# Nanobody variants against a Campylobacter MmcQ/YjbR family protein

The target is an MmcQ/YjbR family DNA-binding protein from an unclassified Campylobacter.

Target sequence: MEAEALIQEIWRRYRAKPEYLWKSAPGFCVFRHEKNKKWFAVLMKGVSVKTLGVEPGAFMSEKTLDILNLKIEPNLGEILRDGKSIIEAYHMNKKHWISVILGVCDEATTYDLIEESYKLTKK

Starting nanobody, numbered sequentially along the chain: QLQLVESGGGLVQAGGSMRLSCAASGSISGYFMGWHRQAPGKQRELVAAIYNDGTSYDDSVKGRFTISRDNTKNTVYLQMNSLKVEDTAVYYCARATLGSSDFAYWGQGTQVTVSS

Structure prediction before any mutation:
Amino acid sequence: MEAEALIQEIWRRYRAKPEYLWKSAPGFCVFRHEKNKKWFAVLMKGVSVKTLGVEPGAFMSEKTLDILNLKIEPNLGEILRDGKSIIEAYHMNKKHWISVILGVCDEATTYDLIEESYKLTKK
Amino acid sequence: QLQLVESGGGLVQAGGSMRLSCAASGSISGYFMGWHRQAPGKQRELVAAIYNDGTSYDDSVKGRFTISRDNTKNTVYLQMNSLKVEDTAVYYCARATLGSSDFAYWGQGTQVTVSS
């Protein structure tokens, strides 16, 4: 899926706008709850395969990927991390977060995981 | 309305083995399933979980407990080996809602008592 379509769908479902918090990483944005300010998703565009540390056979080493960091129940996260479509969280707590590779993980699964992250952070 | 019924609990000596079953009245395929336990005076804790072909375990039971399932029988199992007195608890089977880790459906529980 395309990152722009994802941004539009998150707005449609959750009324959360992208917040660009890093000048050095203009393709990185967060989505947060209005009331408690907790992040439920972090979109990171253009991250190199080499930087992510994924198996080279899954991707060409010079390719970049768009990833979405989402909060997850730790046991489900341990199960879901296959090193292919769902990997260890980049830059965030690896027990409570996952990185979903956009365009590799199927769209329905991606949106289900966004909903799960939203519910887990809504308190 | 989905129903979950646990069986196989009882009294067992420390070091022994026991197999719990959880029969579901509907499909378990594609759902996040878990075995939880609640010891007297303690909070209920997730000890083993299964989703598709993947499993996860609490550190206190790794290497001793094995979760498995048979989708054709809509049944989840917990094989418990090398049982310890501290494994004494009521064991509950649970199924999450589709596409989530929210355990919304619970069995009545089955008592496991491990004697020294």

All structures here are computed, and every statement about binding is inferred from them rather than measured.

## Gly54Lys + Asp102Asn

Gly54Lys in CDR2 and Asp102Asn in CDR3 together rank far worse than the starting design, which is the first reference. Binder Gly54 only grazes target Ile79, Asp102 has no stable partner, and the mutant cannot be placed reliably on the target. Lysine may disturb a turn that needs glycine, but the two edits are not separated.

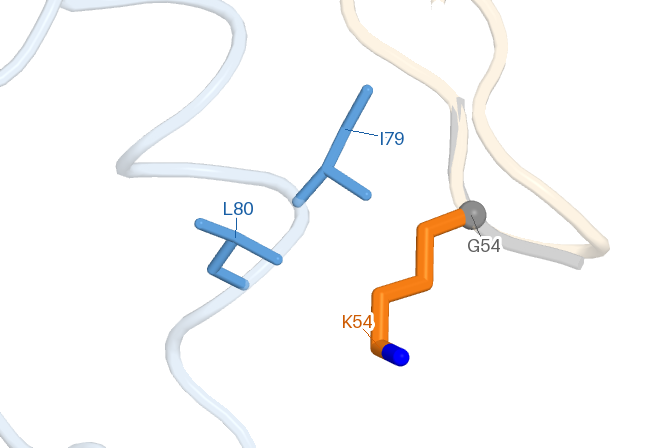
Gly54Lys overlaid on the reference pose, with the old side chain in gray, the new one in orange, and target Ile79 and Leu80 in blue. The close-ups each come from a single predicted structure, whose polar contacts are dashed; the text counts only contacts that most of the models share.

## Ser100Lys

The CDR3 edit Ser100Lys is predicted to bind much more weakly. The serine brushes target Glu116, whereas lysine leaves the binding mode uncertain. Although a positive charge might seem to suit that glutamate, target Lys119 is also nearby and may repel it.

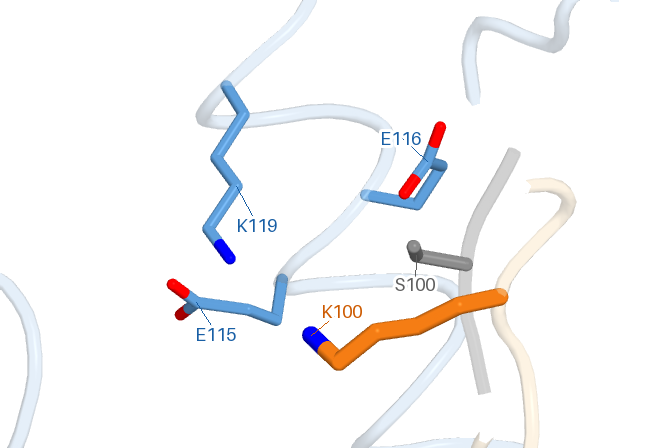
Ser100Lys with target Glu115, Glu116 and Lys119.

## Tyr51Asn + Gly99Pro

Combining Tyr51Asn in CDR2 with Gly99Pro in CDR3 gives a large predicted loss. Binder Tyr51 rests against target Leu76, Ile79 and Leu80, while Gly99 lightly touches target Asp112. No dependable complex emerges for the mutant. A small, polar asparagine would cover the hydrophobic patch poorly, and proline restricts the backbone, so either could be responsible.

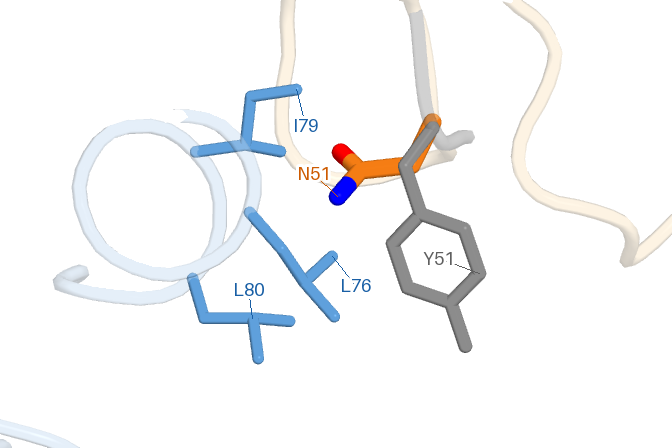
Tyr51Asn overlaid on the reference pose, with target Leu76, Ile79 and Leu80.

## Phe32Tyr + Asp102Thr

With Phe32Tyr in CDR1 and Asp102Thr in CDR3, the mutant comes out ahead in the prediction and becomes the reference. Binder Phe32 lies against target Asn75 and Leu76. Tyrosine, which adds a hydroxyl to the ring, keeps the Leu76 packing and hydrogen-bonds to target Glu73 and the Leu76 backbone.

Binder Thr102 makes marginal contact with target Glu116, and Ser100 gains a hydrogen bond to that glutamate. Both the new bonds and the removal of a negative charge near an acidic surface may help, but neither edit is tested alone.

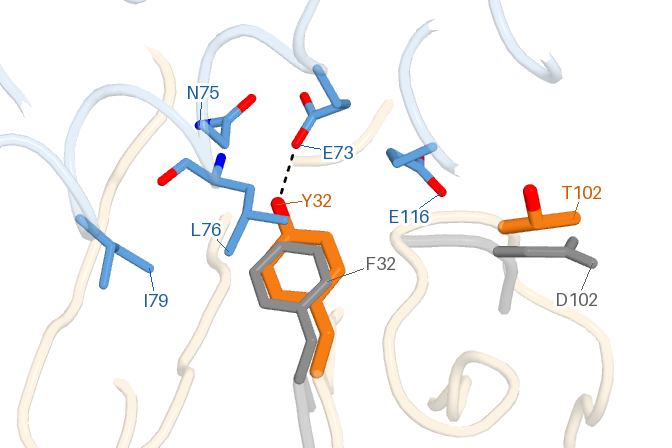
Phe32Tyr + Asp102Thr with target Glu73, Asn75, Leu76, Ile79 and Glu116.

## Gly99Arg + Thr102Gly

The CDR3 pair Gly99Arg + Thr102Gly ranks worse than the new reference. Arginine turns a glancing contact with target Asp112 into packing and a salt bridge, while binder position 102 still only skims target Glu116. These contacts do not explain the loss, though glycine at 102 might loosen the loop.

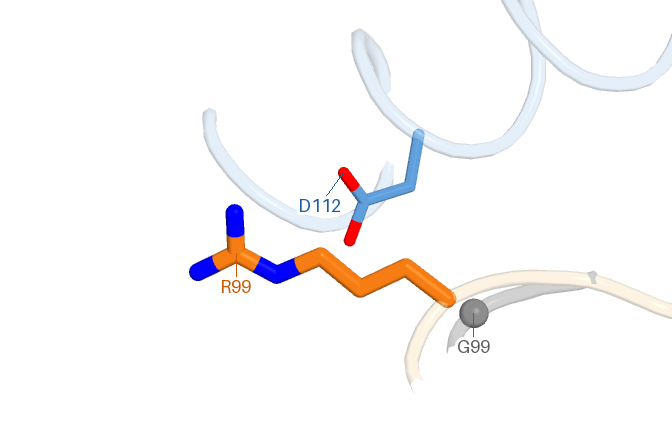
Gly99Arg with target Asp112.

## Ala49Tyr

Ala49Tyr in CDR2 is predicted to be strongly deleterious. The alanine just reaches target Asn75 and Ile79, and with tyrosine the nanobody finds no convincing placement. There is probably too little room for an aromatic ring.

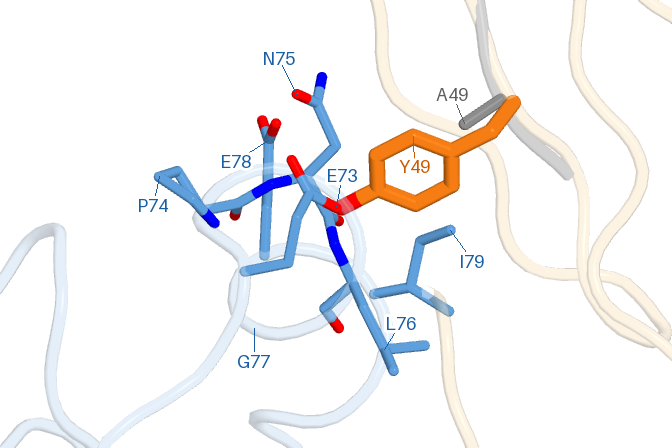
Ala49Tyr overlaid on the reference pose, with target residues Glu73 through Ile79.

## Ser100Asp

The CDR3 edit Ser100Asp is predicted to bind much more tightly and is carried forward, joining Tyr32 and Thr102 in the reference. The serine's hydrogen bond to target Glu116 gives way to packing and a salt bridge with target Lys119. Binder Leu98 also gains packing against target Leu76, Leu80 and Thr109.

These gains apparently outweigh the cost of placing aspartate near the like-charged Glu116. Together with the predicted loss for lysine, this suggests that target Lys119 sets the charge preference of this position.

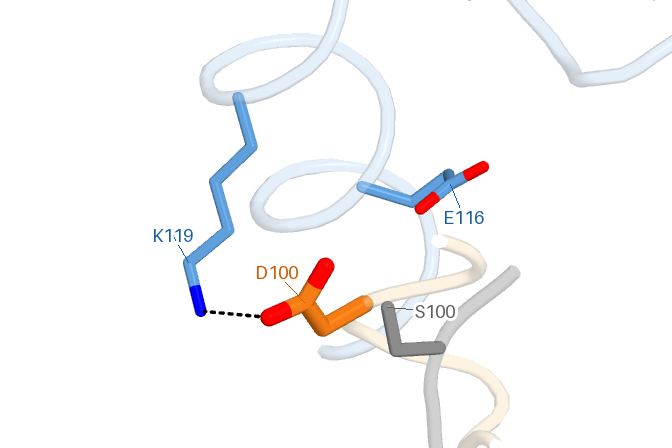
Ser100Asp with target Glu116 and Lys119.

## Thr55Leu

Thr55Leu in CDR2 falls far behind the updated reference in the prediction. Threonine grazes target Ile79, whereas leucine has no lasting contact. The nanobody shifts on the target, and its Leu98 loses target Leu76, Leu80 and Thr109. The small, branched threonine may matter mainly for the shape of CDR2.

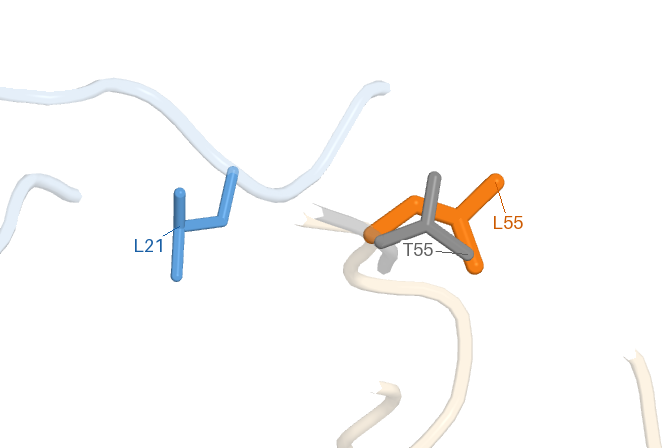
Thr55Leu with target Leu21, the reference binder overlaid on the mutant pose.

## Ser56Asp

Ser56Asp in CDR2 brings a large predicted loss. The serine hydrogen-bonds to target Asn75 and Glu78 and fits against both, as well as Ile79. With aspartate, the complex is poorly defined, plausibly because a larger, negative side chain crowds the site and repels Glu78.

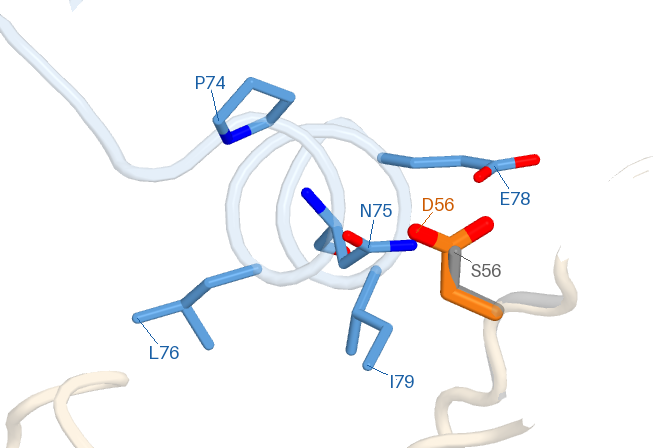
Ser56Asp overlaid on the reference pose, with target Pro74, Asn75, Leu76, Glu78 and Ile79.

## Ser56Gly

Ser56Gly ranks far worse than the reference. Glycine lacks the hydroxyl that serine offers target Asn75 and Glu78, and no reliable binding mode remains. Since it adds neither bulk nor charge, the result suggests that serine's own contacts matter.

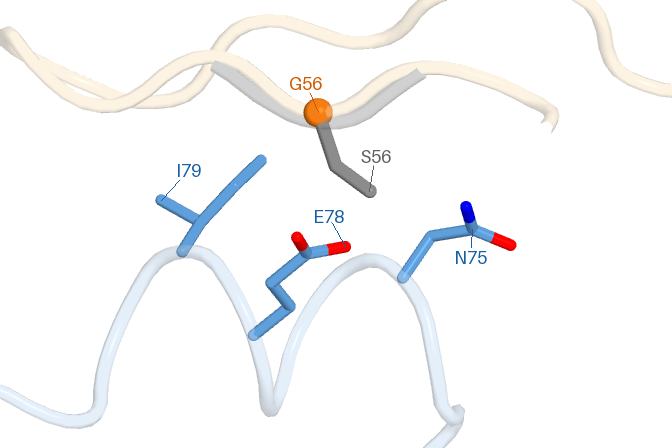
Ser56Gly overlaid on the reference pose, with target Asn75, Glu78 and Ile79.

## Leu98Arg

With Leu98Arg in CDR3, predicted binding is much weaker. Leucine nestles among target Leu76, Leu80, Thr109, Asp112 and Leu113, while arginine holds no consistent contact. Binder Gly99 also loses its backbone hydrogen bond with target Glu116, and Asp100 its packing against target Lys119. This largely nonpolar site seems unable to house a long, charged side chain, despite its aspartate.

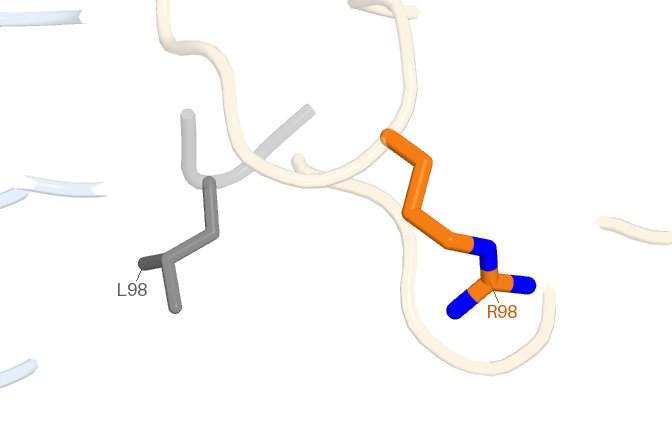
Leu98Arg, with the reference binder overlaid on the mutant pose.

## Ser56Thr

Ser56Thr is predicted to be highly deleterious. Threonine retains a hydroxyl, yet keeps none of serine's steady contacts with target Asn75, Glu78 and Ile79. Its extra methyl group may not fit. All three replacements are consistent with a site that needs both serine's hydroxyl and its small size.

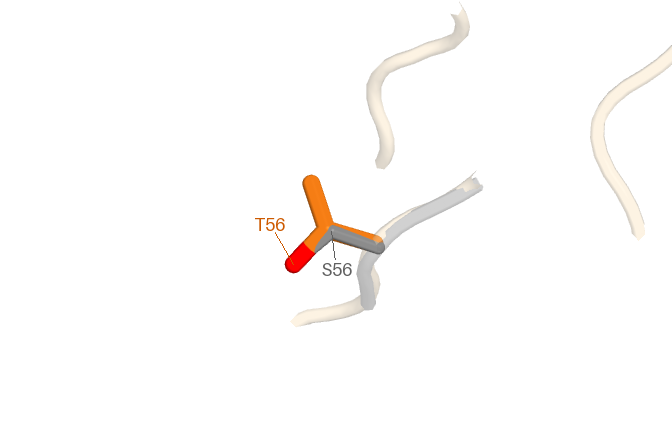
Ser56Thr, with the reference binder overlaid on the mutant pose.

## Gly99Arg

On its own, Gly99Arg is predicted to be about neutral, and the reference keeps glycine. The backbone-to-backbone hydrogen bond with target Glu116 persists, and arginine adds packing against target Asp112 and Glu115. The cost of ordering a flexible side chain may cancel those additions. The result also points to Thr102Gly in the earlier paired loss, although that mutant had serine at position 100.

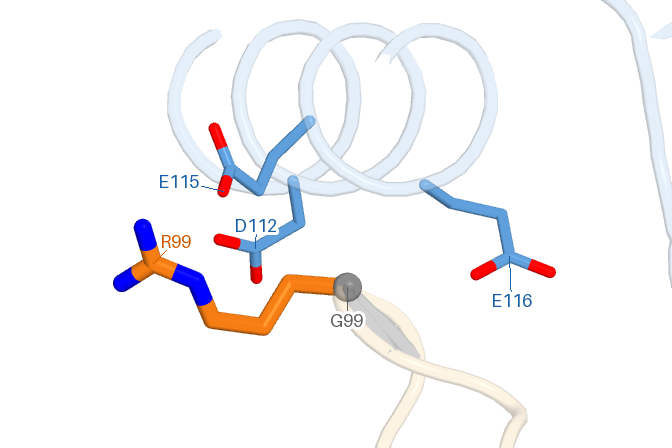
Gly99Arg with target Asp112, Glu115 and Glu116.

## Gly54Trp + Ser101Asn

Gly54Trp in CDR2 with Ser101Asn in CDR3 comes out far behind in the prediction. Binder Gly54 sits at the edge of target Ile79, and Ser101 makes hydrogen bonds to target Glu116, including through its backbone. The mutant has no trustworthy placement. Tryptophan could distort CDR2, or asparagine could disrupt those bonds. Both mutants that replace Gly54 fare poorly, but each carries a second edit.

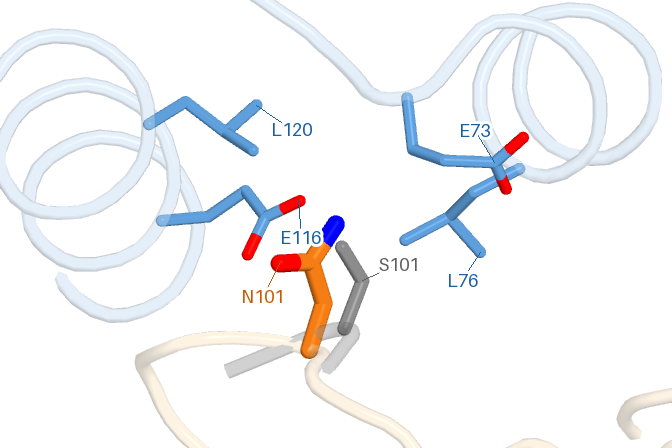
Ser101Asn overlaid on the reference pose, with target Glu73, Leu76, Glu116 and Leu120.

## Ile50Trp + Gly99Asn

Pairing Ile50Trp in CDR2 with Gly99Asn in CDR3 produces a large predicted loss. In the reference, Ile50 brushes target Ile79 and Gly99 bonds to the backbone of target Glu116; the mutant's position on the target is unresolved. Because position 99 tolerates arginine, the bulky tryptophan is the likelier cause, though it is not isolated.

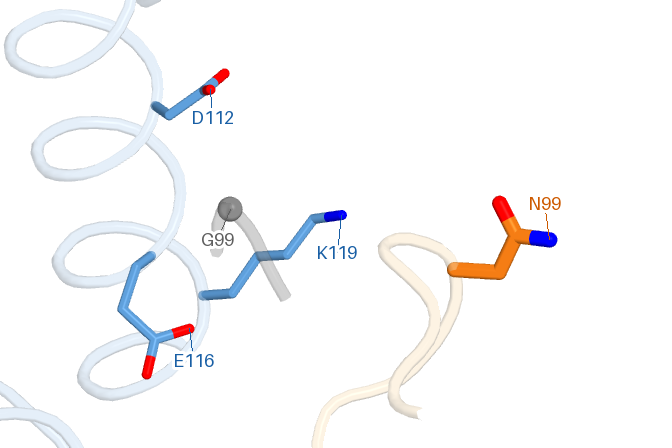
Gly99Asn overlaid on the reference pose, with target Asp112, Glu116 and Lys119.

## Gly99Arg + Asp100Ser

The CDR3 mutant Gly99Arg + Asp100Ser ranks far worse. Binder Arg99 forms a salt bridge with target Asp112, Ser100 hydrogen-bonds to target Glu116, and Ser101 gains packing against target Glu73. However, the salt bridge to target Lys119 disappears, as do the backbone bond at binder position 99 and the packing of Leu98 against target Leu76, Leu80 and Thr109. Since Gly99Arg alone is about neutral, the loss points to removal of Asp100, which appears to help seat the loop.

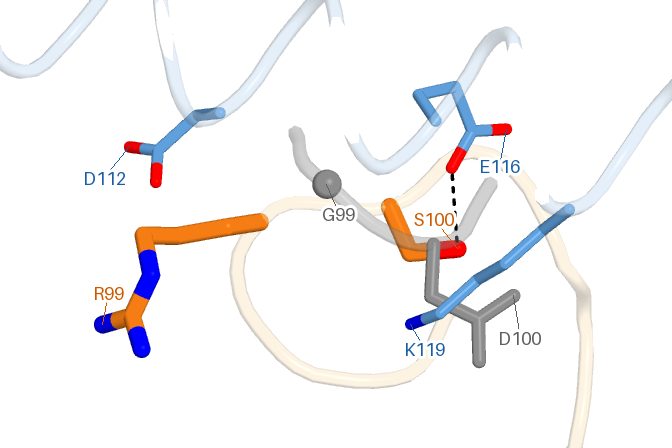
Gly99Arg + Asp100Ser with target Asp112, Glu116 and Lys119.

## Phe32Tyr + Ser100Asp + Asp102Thr

The best design overall carries Phe32Tyr + Ser100Asp + Asp102Thr. It ranks far better than the start, and its interface is predicted with confidence.

Final sequence: QLQLVESGGGLVQAGGSMRLSCAASGSISGYYMGWHRQAPGKQRELVAAIYNDGTSYDDSVKGRFTISRDNTKNTVYLQMNSLKVEDTAVYYCARATLGDSTFAYWGQGTQVTVSS

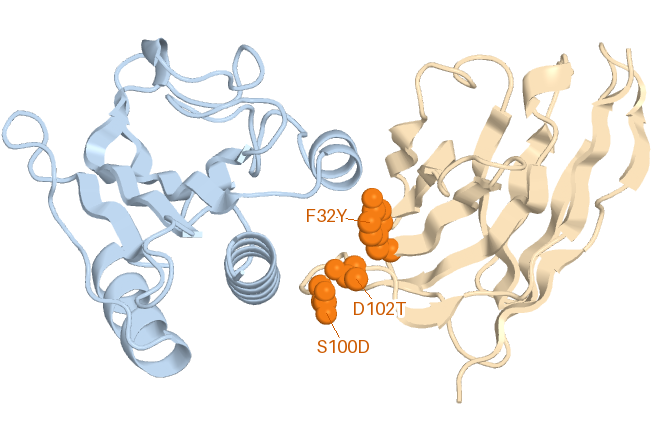
The whole final complex, with the target in pale blue, the binder in pale orange and the side chains that differ from the start as orange spheres.

## What the predictions favor

The predictions favor a binder that covers the target's hydrophobic helical surface, with an aromatic Tyr51 against target Leu76, Ile79 and Leu80, and an aliphatic Leu98 reaching from that patch to target Thr109 and Leu113. Framework Leu46 adds packing against target Asn75.

Around this core, they favor closely fitted polar groups: serine at binder position 56 for target Asn75 and Glu78, and an acidic side chain at 100 for target Lys119. Binder Ser101 and the backbone at 99 hold target Glu116. Tyrosine at 32 reaches target Glu73, although its predicted benefit is seen only together with Thr102.

The predictions disfavor positive charge at binder positions 98 and 100, every tested replacement of Ser56, and larger side chains at 49 and 55, even though these two scarcely contact the target. Bulk at 50 and 54 is suspect on the evidence of paired edits only. Arginine at 99 adds contacts without a predicted gain, and its salt bridge to target Asp112 does not substitute for pairing binder Asp100 with target Lys119.